The binder, an antibody Fv, covers several strands and a loop near the N-terminus of its target, a head-tail adaptor from Alphaproteobacteria. This surface mixes charged and hydrophobic side chains.

Target sequence: MRAAAGAGSLDRAMRLERPERIEAADGEAETIFTDTGLVFVALAPASLAERQAGGRHDGIATHVARLRTGTGIAGGWRLSEGARHFRVLAVDDTARRSGFVACLIEEEGR

Starting design: VH: QVQLVQSGAEVKKPGSSVKVSCKASGGTFTDYGMHWVRQAPGQGLEWIGRIDPEYGDTNYNQKFKGRATITADKSTSTAYMELSSLRSEDTAVYYCARIQEHPEDLQIYWGQGTLVTVSS VL: QIQLTQSPSSLSASVGDRVTITCSASSSVDPYYWYQQKPGKAPKAWIYYTSNLLSGVPSRFSGSGSGTDYTLTISSLQPEDFATYYCQQFYSGLWTFGGGTKVEIK

Predicted structure:
Amino acid sequence: MRAAAGAGSLDRAMRLERPERIEAADGEAETIFTDTGLVFVALAPASLAERQAGGRHDGIATHVARLRTGTGIAGGWRLSEGARHFRVLAVDDTARRSGFVACLIEEEGR
Amino acid sequence: QVQLVQSGAEVKKPGSSVKVSCKASGGTFTDYGMHWVRQAPGQGLEWIGRIDPEYGDTNYNQKFKGRATITADKSTSTAYMELSSLRSEDTAVYYCARIQEHPEDLQIYWGQGTLVTVSS
Amino acid sequence: QIQLTQSPSSLSASVGDRVTITCSASSSVDPYYWYQQKPGKAPKAWIYYTSNLLSGVPSRFSGSGSGTDYTLTISSLQPEDFATYYCQQFYSGLWTFGGGTKVEIK
């Protein structure tokens, strides 16, 4: 996956959340999300090609997010803005030298 | 490093317009949004609006919608805020501000402020 | 639309005092910045994301909070700390500021 162009300026403050597996009361593994900090994100709707790429990661890409390198963001992580949650499907770091990474993300409940 | 330099103070009559400029240097102009904030004498900070300099998309505080126009010129790395139909209560210091992320922290840079005085 | 209520609006304190400023949001979950502003100067970002001190901010400053309620604390007030402090939230690219707390010398 290559970094998507056209995501715009980094203008949305989002919470970056790391998944952690824990044992729920019924004994099954459960994923919770631990807040790792604030990131600024350029958010754009996913193109048709990007939607197809999201399917390879067991999801439906709804958006592409562009943010600074160095956060540790990876597949399975979550970006949140208020009550909106976006599951990270894949991270493309081919533009790392420019200081940015691009992510295919799926808004939950869409 | 990142610097935001604003145009100079202005004295305006009620009913006129003012356009304040904010020239950015020391970073990539289109990477982050540019915000405008004002502060009337003795009052708190009031957000006016923002622009995405890459695509020109804007959002405004509802209070200023219809009167404020924020624009950006990528070729000169300059943002502008125009406020029309000025009234005496628009007397304030007007700031541009933008977020710039660095690998180890978040920085918010502010211009030096532009005093706009509206008086007859 | 987020509303931020900052308290108190002003306070008087002596050098060495512990000072606490609060900021309450009308809805929870979004991150906070704190700013310090001195007269005639632009605001300076001071604390980001609830508790992270920006570069150059003295360690006597701390931030905490969760949900809708956040605080800025100065453990031992110094002469250079007399200023107005603002909280701020972000939501969908929109900025909202608290009303400010002026910290004055007693």

Numbering is sequential along each chain, not by an antibody scheme. Nothing here is measured: every structure and outcome is a computational prediction.

## Variant 1

Problem: Is heavy-chain Y55L+L106I predicted to weaken or strengthen association with the target?

Solution: To weaken it, so the starting design stays. Heavy-chain Y55 in CDR-H2 touches target G6 and G8 and hydrogen-bonds to the G6 backbone, while L106 in CDR-H3 rests against target L38 and F40. The variant cannot be placed reliably, and either mutation could be responsible.

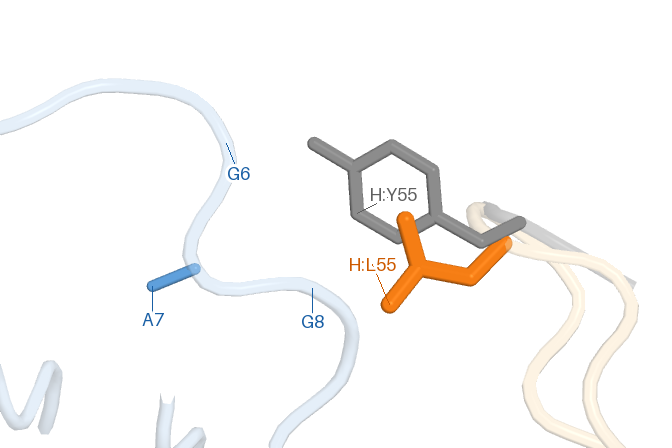
Heavy-chain Y55L overlaid on the earlier pose, with the old side chain gray, the new one orange and target G6, A7 and G8 blue. Throughout, dashed lines are the polar contacts of just the one model drawn; only those that persist from model to model count as bonds in the text.

## Variant 2

Problem: Weaker or stronger in the model: the binder with light-chain G93T?

Solution: Stronger, and the mutation is carried forward. This CDR-L3 glycine only grazes target D11 and E81, whereas threonine packs against D11 and R12, probably filling spare space. Light-chain S92 also gains a hydrogen bond to target R12, though some packing elsewhere is lost.

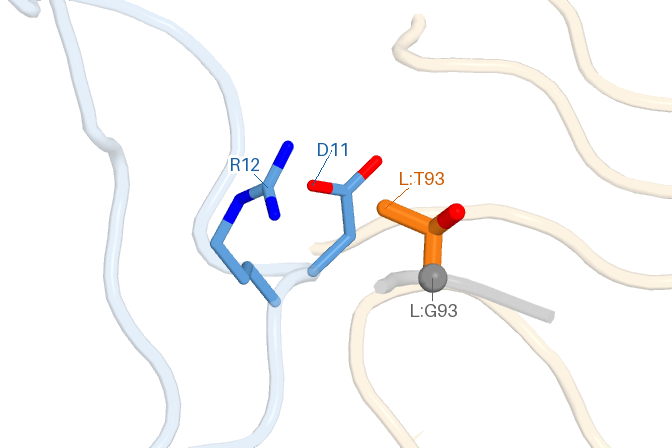
Light-chain G93T beside target D11 and R12.

## Variant 3

Problem: Report the expected binding outcome of heavy-chain D52Q relative to the best design so far.

Solution: Likely much impaired. This CDR-H2 aspartate hydrogen-bonds to both the backbone and side chain of target S9. Glutamine yields no dependable complex, perhaps because it is too long to preserve those bonds.

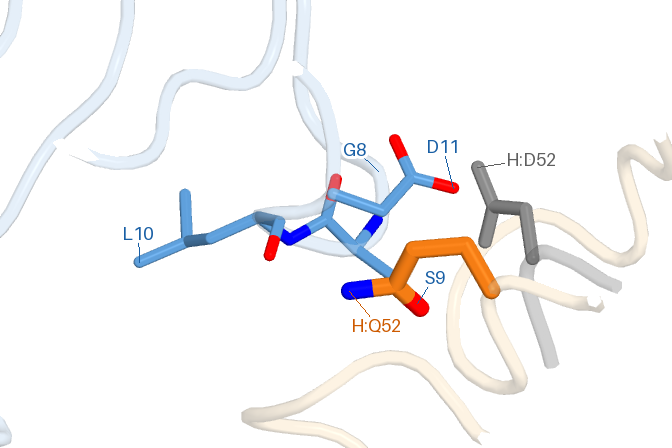
Heavy-chain D52Q overlaid on the earlier pose, near target G8 through D11.

## Variant 4

Problem: Is heavy-chain I51P predicted to bind more strongly than the best design so far?

Solution: No, far more weakly. This CDR-H2 isoleucine hardly reaches target D11, so contacts do not explain the result. Proline may distort the backbone between heavy-chain R50 and D52, which both engage the target.

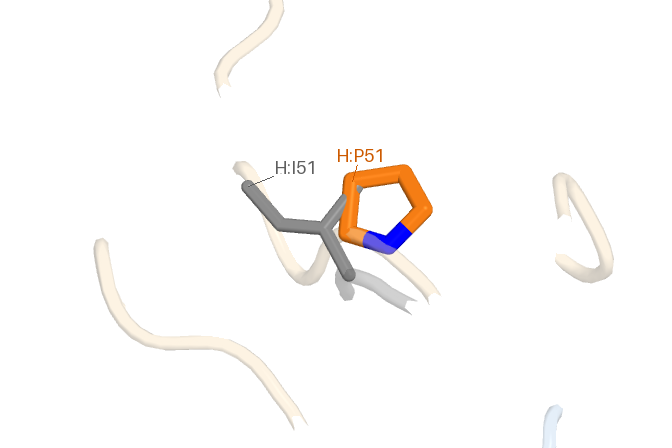
Heavy-chain I51P overlaid on the earlier pose, with no target residue close enough to draw.

## Variant 5

Problem: Gain, loss or no change in predicted binding from heavy-chain G33K+Y55V?

Solution: A large loss, with no trustworthy pose. Heavy-chain G33 in CDR-H1 skims target S9, L10 and D11, and heavy-chain Y55 lies against target A7 and G8. Lysine may crowd the interface and valine may lose packing, but this variant cannot separate the two.

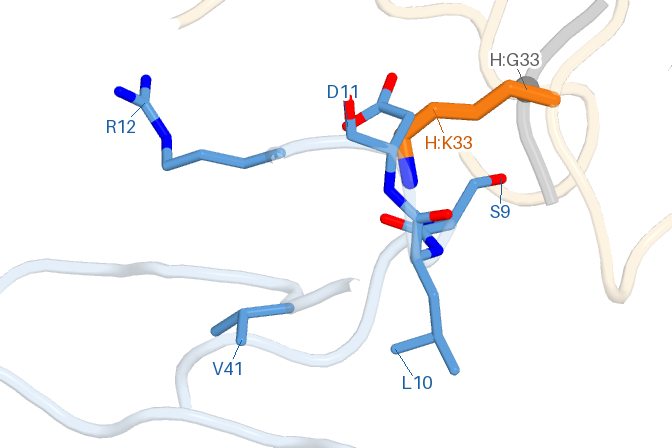
Heavy-chain G33K overlaid on the earlier pose, near target S9 through R12 and V41.

## Variant 6

Problem: Judge heavy-chain G33A: does predicted binding drop?

Solution: Yes, sharply. Adding just a methyl group where glycine brushes target S9 through D11 leaves the binder without a reliable placement. The position seems to need glycine's small size or backbone freedom.

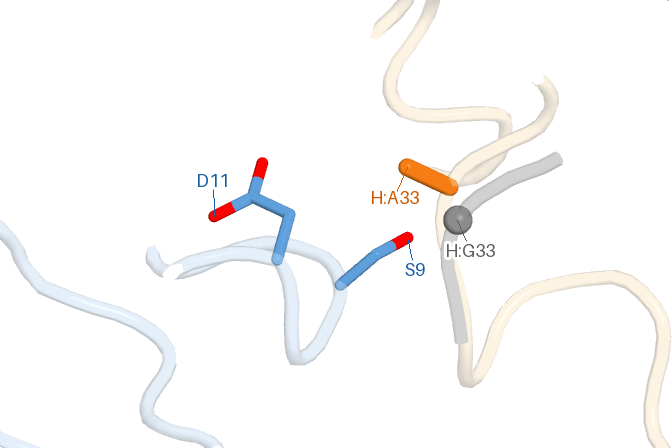
Heavy-chain G33A beside target S9 and D11.

## Variant 7

Problem: Does heavy-chain E101F weaken or strengthen the modelled association?

Solution: It weakens it greatly. This CDR-H3 glutamate hydrogen-bonds to the backbone of target F40 and touches target F40 and R68. A phenylalanine side chain cannot form that bond, which may be why no convincing complex emerges.

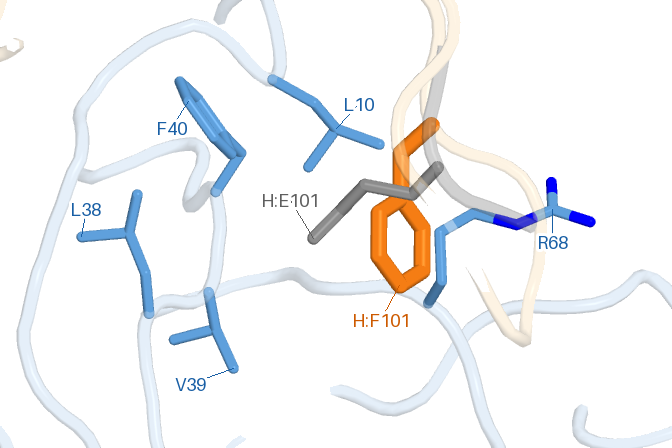
Heavy-chain E101F among target L10, L38, V39, F40 and R68.

## Variant 8

Problem: Weaker or stronger, by prediction: the binder with heavy-chain R50Y + light-chain S92T?

Solution: Much weaker, with its placement uncertain. Heavy-chain R50 in CDR-H2 forms a salt bridge with target D11, while light-chain S92 in CDR-L3 hydrogen-bonds to target R12, E81 and the A13 backbone. Tyrosine removes a charge and threonine adds a branch, and either could matter.

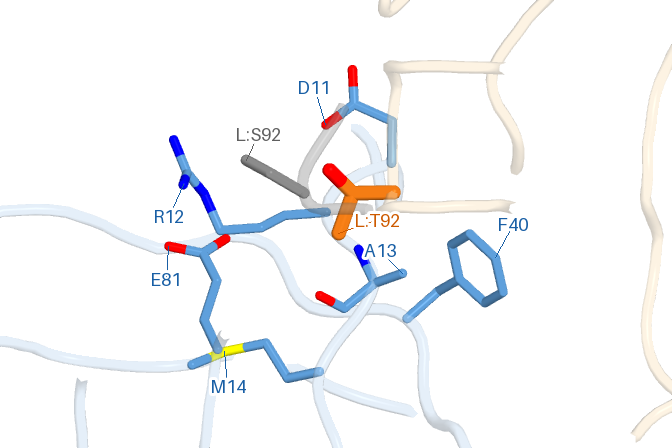
Light-chain S92T overlaid on the earlier pose, near target residues including R12, A13 and E81.

## Variant 9

Problem: Report the expected effect of heavy-chain D52Y on binding.

Solution: Likely severely impaired, with no credible pose. Like glutamine, tyrosine is larger than aspartate and uncharged. The hydrogen bonds to target S9 appear to favor a short carboxylate, despite the nearby negative charge of target D11.

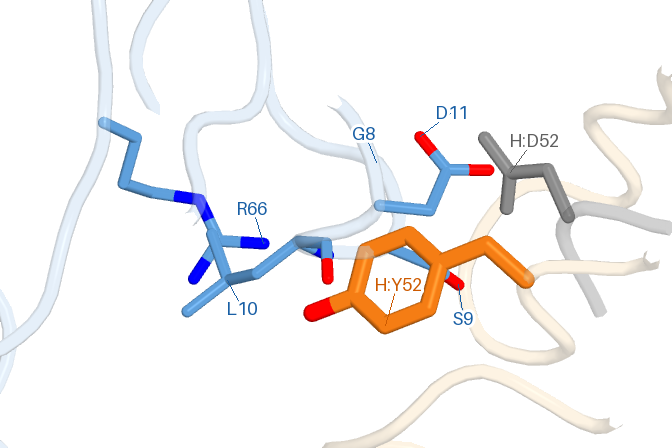
Heavy-chain D52Y overlaid on the earlier pose, near target G8 through D11 and R66.

## Variant 10

Problem: Is heavy-chain R50N a stronger predicted binder than the best design so far?

Solution: No, far weaker, and its position on the target is unresolved. Short, neutral asparagine cannot replace arginine's salt bridge to target D11. With nothing else changed, the result suggests that this charge pair matters.

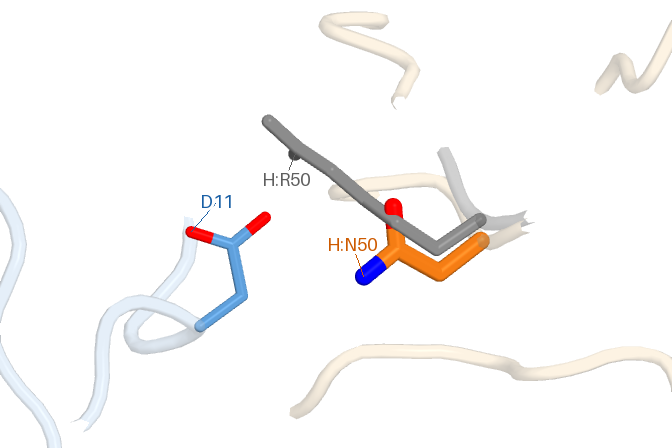
Heavy-chain R50N overlaid on the earlier pose, near target D11.

## Variant 11

Problem: Gain, loss or no change in computed binding from heavy-chain Y55D?

Solution: Essentially no change, and the mutation is not kept. Tyrosine packs against target A7 and G8, while aspartate only grazes G8. The ring's contact with this loop therefore seems dispensable.

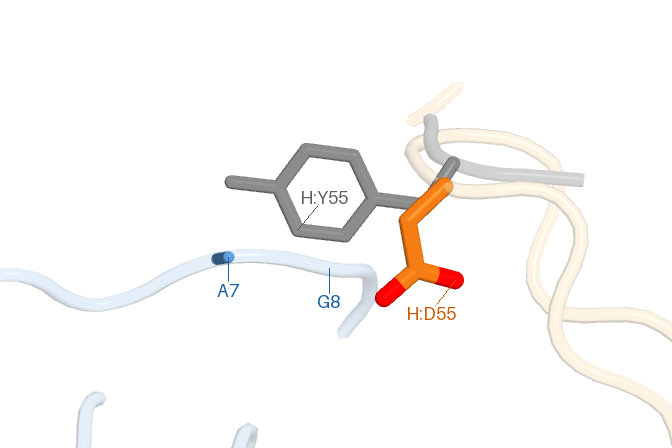
Heavy-chain Y55D beside target A7 and G8.

## Variant 12

Problem: Judge heavy-chain L106I alone: does modelled binding drop?

Solution: Yes, steeply, leaving no dependable pose. Leucine rests on target F40. Isoleucine is the same size but branches nearer the backbone, so shape probably matters here as well as hydrophobicity.

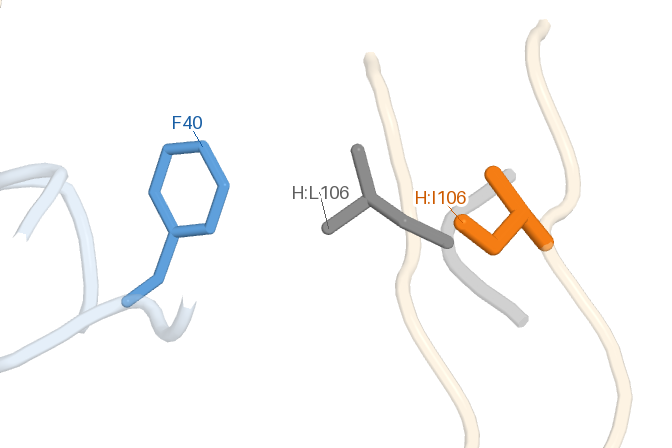
Heavy-chain L106I overlaid on the earlier pose, near target F40.

## Variant 13

Problem: Is heavy-chain E101Y expected to weaken or strengthen association?

Solution: To weaken it greatly. As with phenylalanine, the complex is not reliably modelled. Tyrosine's hydroxyl, at the end of a bulky ring, apparently cannot stand in for glutamate's bond to the target F40 backbone.

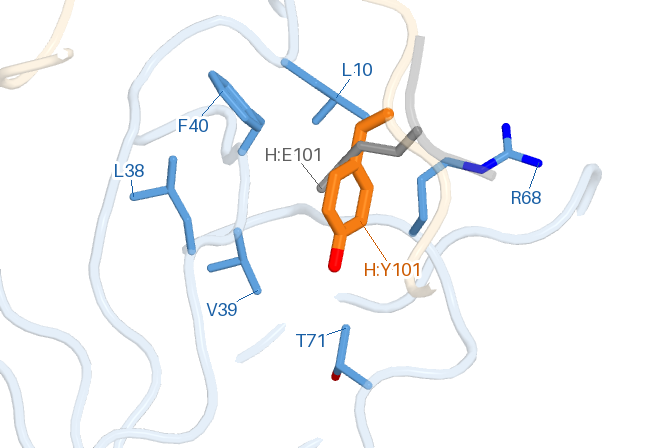
Heavy-chain E101Y among target residues including F40, R68 and T71.

## Variant 14

Problem: Weaker or stronger in the model: the binder with heavy-chain G33H?

Solution: Far weaker, with no settled placement. Histidine fares like alanine, reinforcing the inference that the close approach to target S9, L10 and D11 leaves no room for a side chain.

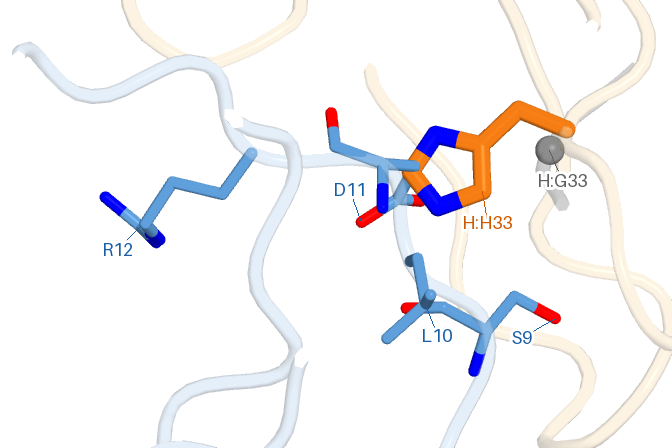
Heavy-chain G33H overlaid on the earlier pose, near target S9 through R12.

## Variant 15

Problem: Report the expected binding outcome of heavy-chain I99P.

Solution: Likely improved, and it joins light-chain G93T in the best design so far. Both residues touch target F40, so proline may act by shaping CDR-H3. Heavy-chain G33 gains a backbone hydrogen bond with target L10, heavy-chain L106 reaches target L38, and light-chain Y49 meets target R15. Meanwhile, light-chain F90 leaves target L38, and light-chain S92 loses its bonds to target A13 and E81.

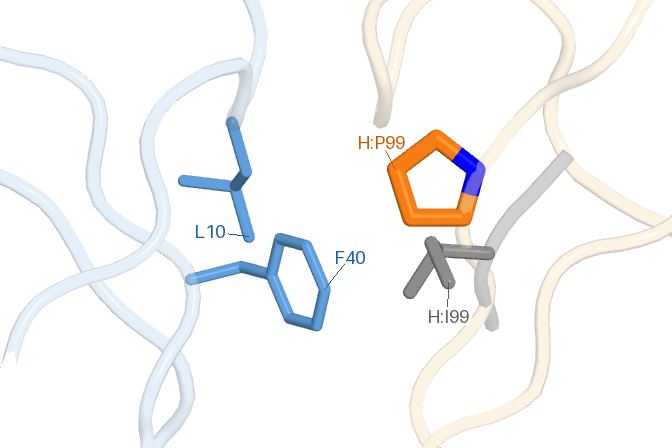
Heavy-chain I99P beside target L10 and F40.

## Variant 16

Problem: Is light-chain Y32L predicted to bind more strongly than the best design so far?

Solution: No, much more weakly, with no reliable pose. This CDR-L1 tyrosine makes no consistent target contact, so the contacts offer no explanation. Its ring might support neighboring binder loops.

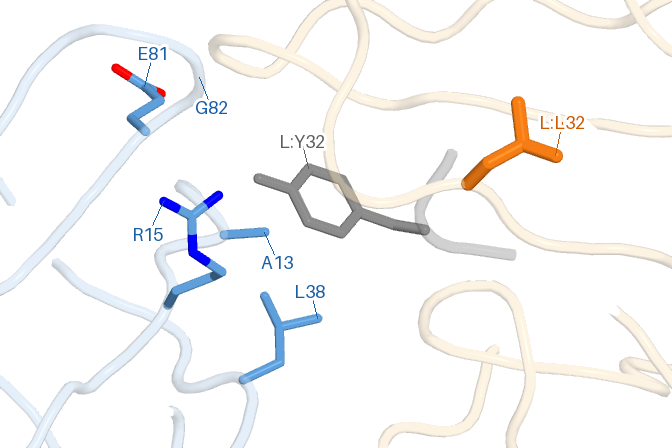
Light-chain Y32L with target A13, R15, L38, E81 and G82.

## Variant 17

Problem: Gain, loss or no change in predicted binding from heavy-chain Y55H + light-chain S92E?

Solution: Gain, and both are kept. Where tyrosine touches target G6 and G8, histidine touches A7 and G8 and hydrogen-bonds to the A5 backbone. Glutamate trades serine's hydrogen bond to target R12 for packing against it and a salt bridge with target R84, while light-chain T93 loses contact with target R12. An acid plausibly suits these arginines, but neither mutation can be credited alone.

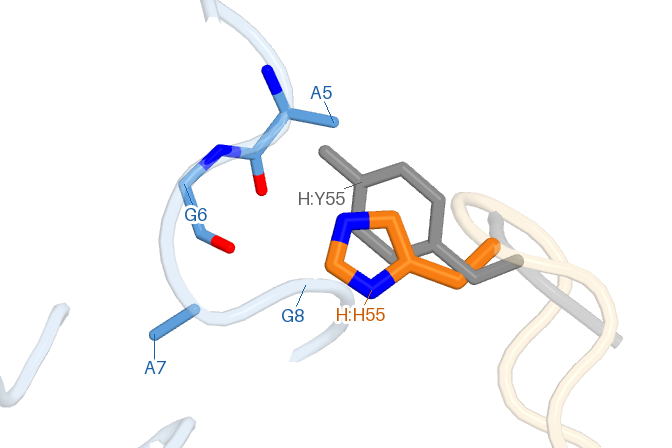
Heavy-chain Y55H beside target A5 through G8.

## Variant 18

Problem: Judge heavy-chain P99I: does predicted binding drop?

Solution: Yes, by a large margin, so proline stays. Isoleucine still touches target F40, but the backbone bond between heavy-chain G33 and target L10 disappears, as does heavy-chain E54's packing against target G8. New light-chain contacts with target E81 apparently do not compensate. That backbone bond comes and goes with proline, suggesting an indirect effect on how the heavy chain sits.

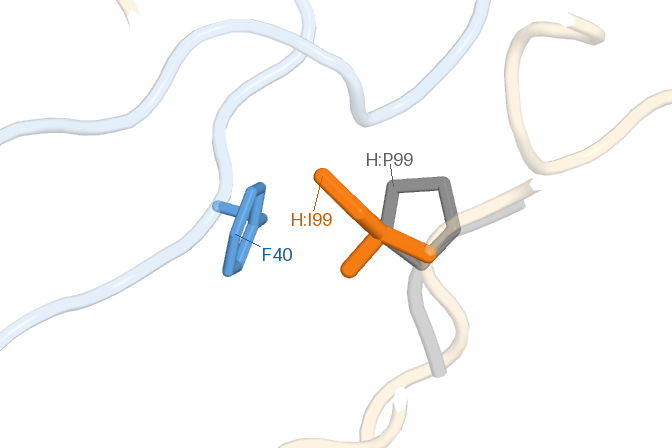
Heavy-chain P99I beside target F40.

## The overall best design

Variant 17 is the best, combining heavy-chain Y55H+I99P with light-chain S92E+G93T. It is predicted to bind far better than the starting design, with a confidently modelled interface.

Final sequence: VH: QVQLVQSGAEVKKPGSSVKVSCKASGGTFTDYGMHWVRQAPGQGLEWIGRIDPEHGDTNYNQKFKGRATITADKSTSTAYMELSSLRSEDTAVYYCARPQEHPEDLQIYWGQGTLVTVSS VL: QIQLTQSPSSLSASVGDRVTITCSASSSVDPYYWYQQKPGKAPKAWIYYTSNLLSGVPSRFSGSGSGTDYTLTISSLQPEDFATYYCQQFYETLWTFGGGTKVEIK

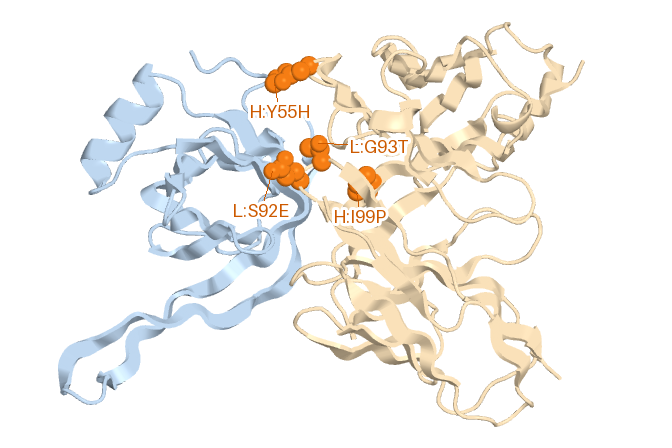
The final complex, with the target pale blue, the binder pale orange and side chains that differ from the start as orange spheres.

Along target S9 through D11, the predictions favor a close, polar fit from the heavy chain: glycine at 33, aspartate at 52 for hydrogen bonds, and arginine at 50 for a salt bridge. Around target L38 and F40, they favor heavy-chain proline at 99, leucine at 106 and a backbone-binding glutamate at 101. Heavy-chain position 55 is more tolerant, accepting tyrosine, aspartate or histidine.

On the light chain, they favor threonine at 93 against target D11 and, tested only alongside heavy-chain H55, glutamate at 92 facing target R12 and R84. Light-chain D30, Y49 and F90 also contact the target but are untested.

The changes to avoid in the heavy chain are a side chain at 33, neutral replacements at 50, proline at 51, larger neutral residues at 52, aromatics at 101 and isoleucine at 106. Light-chain Y32 is best kept too, even without a steady target contact.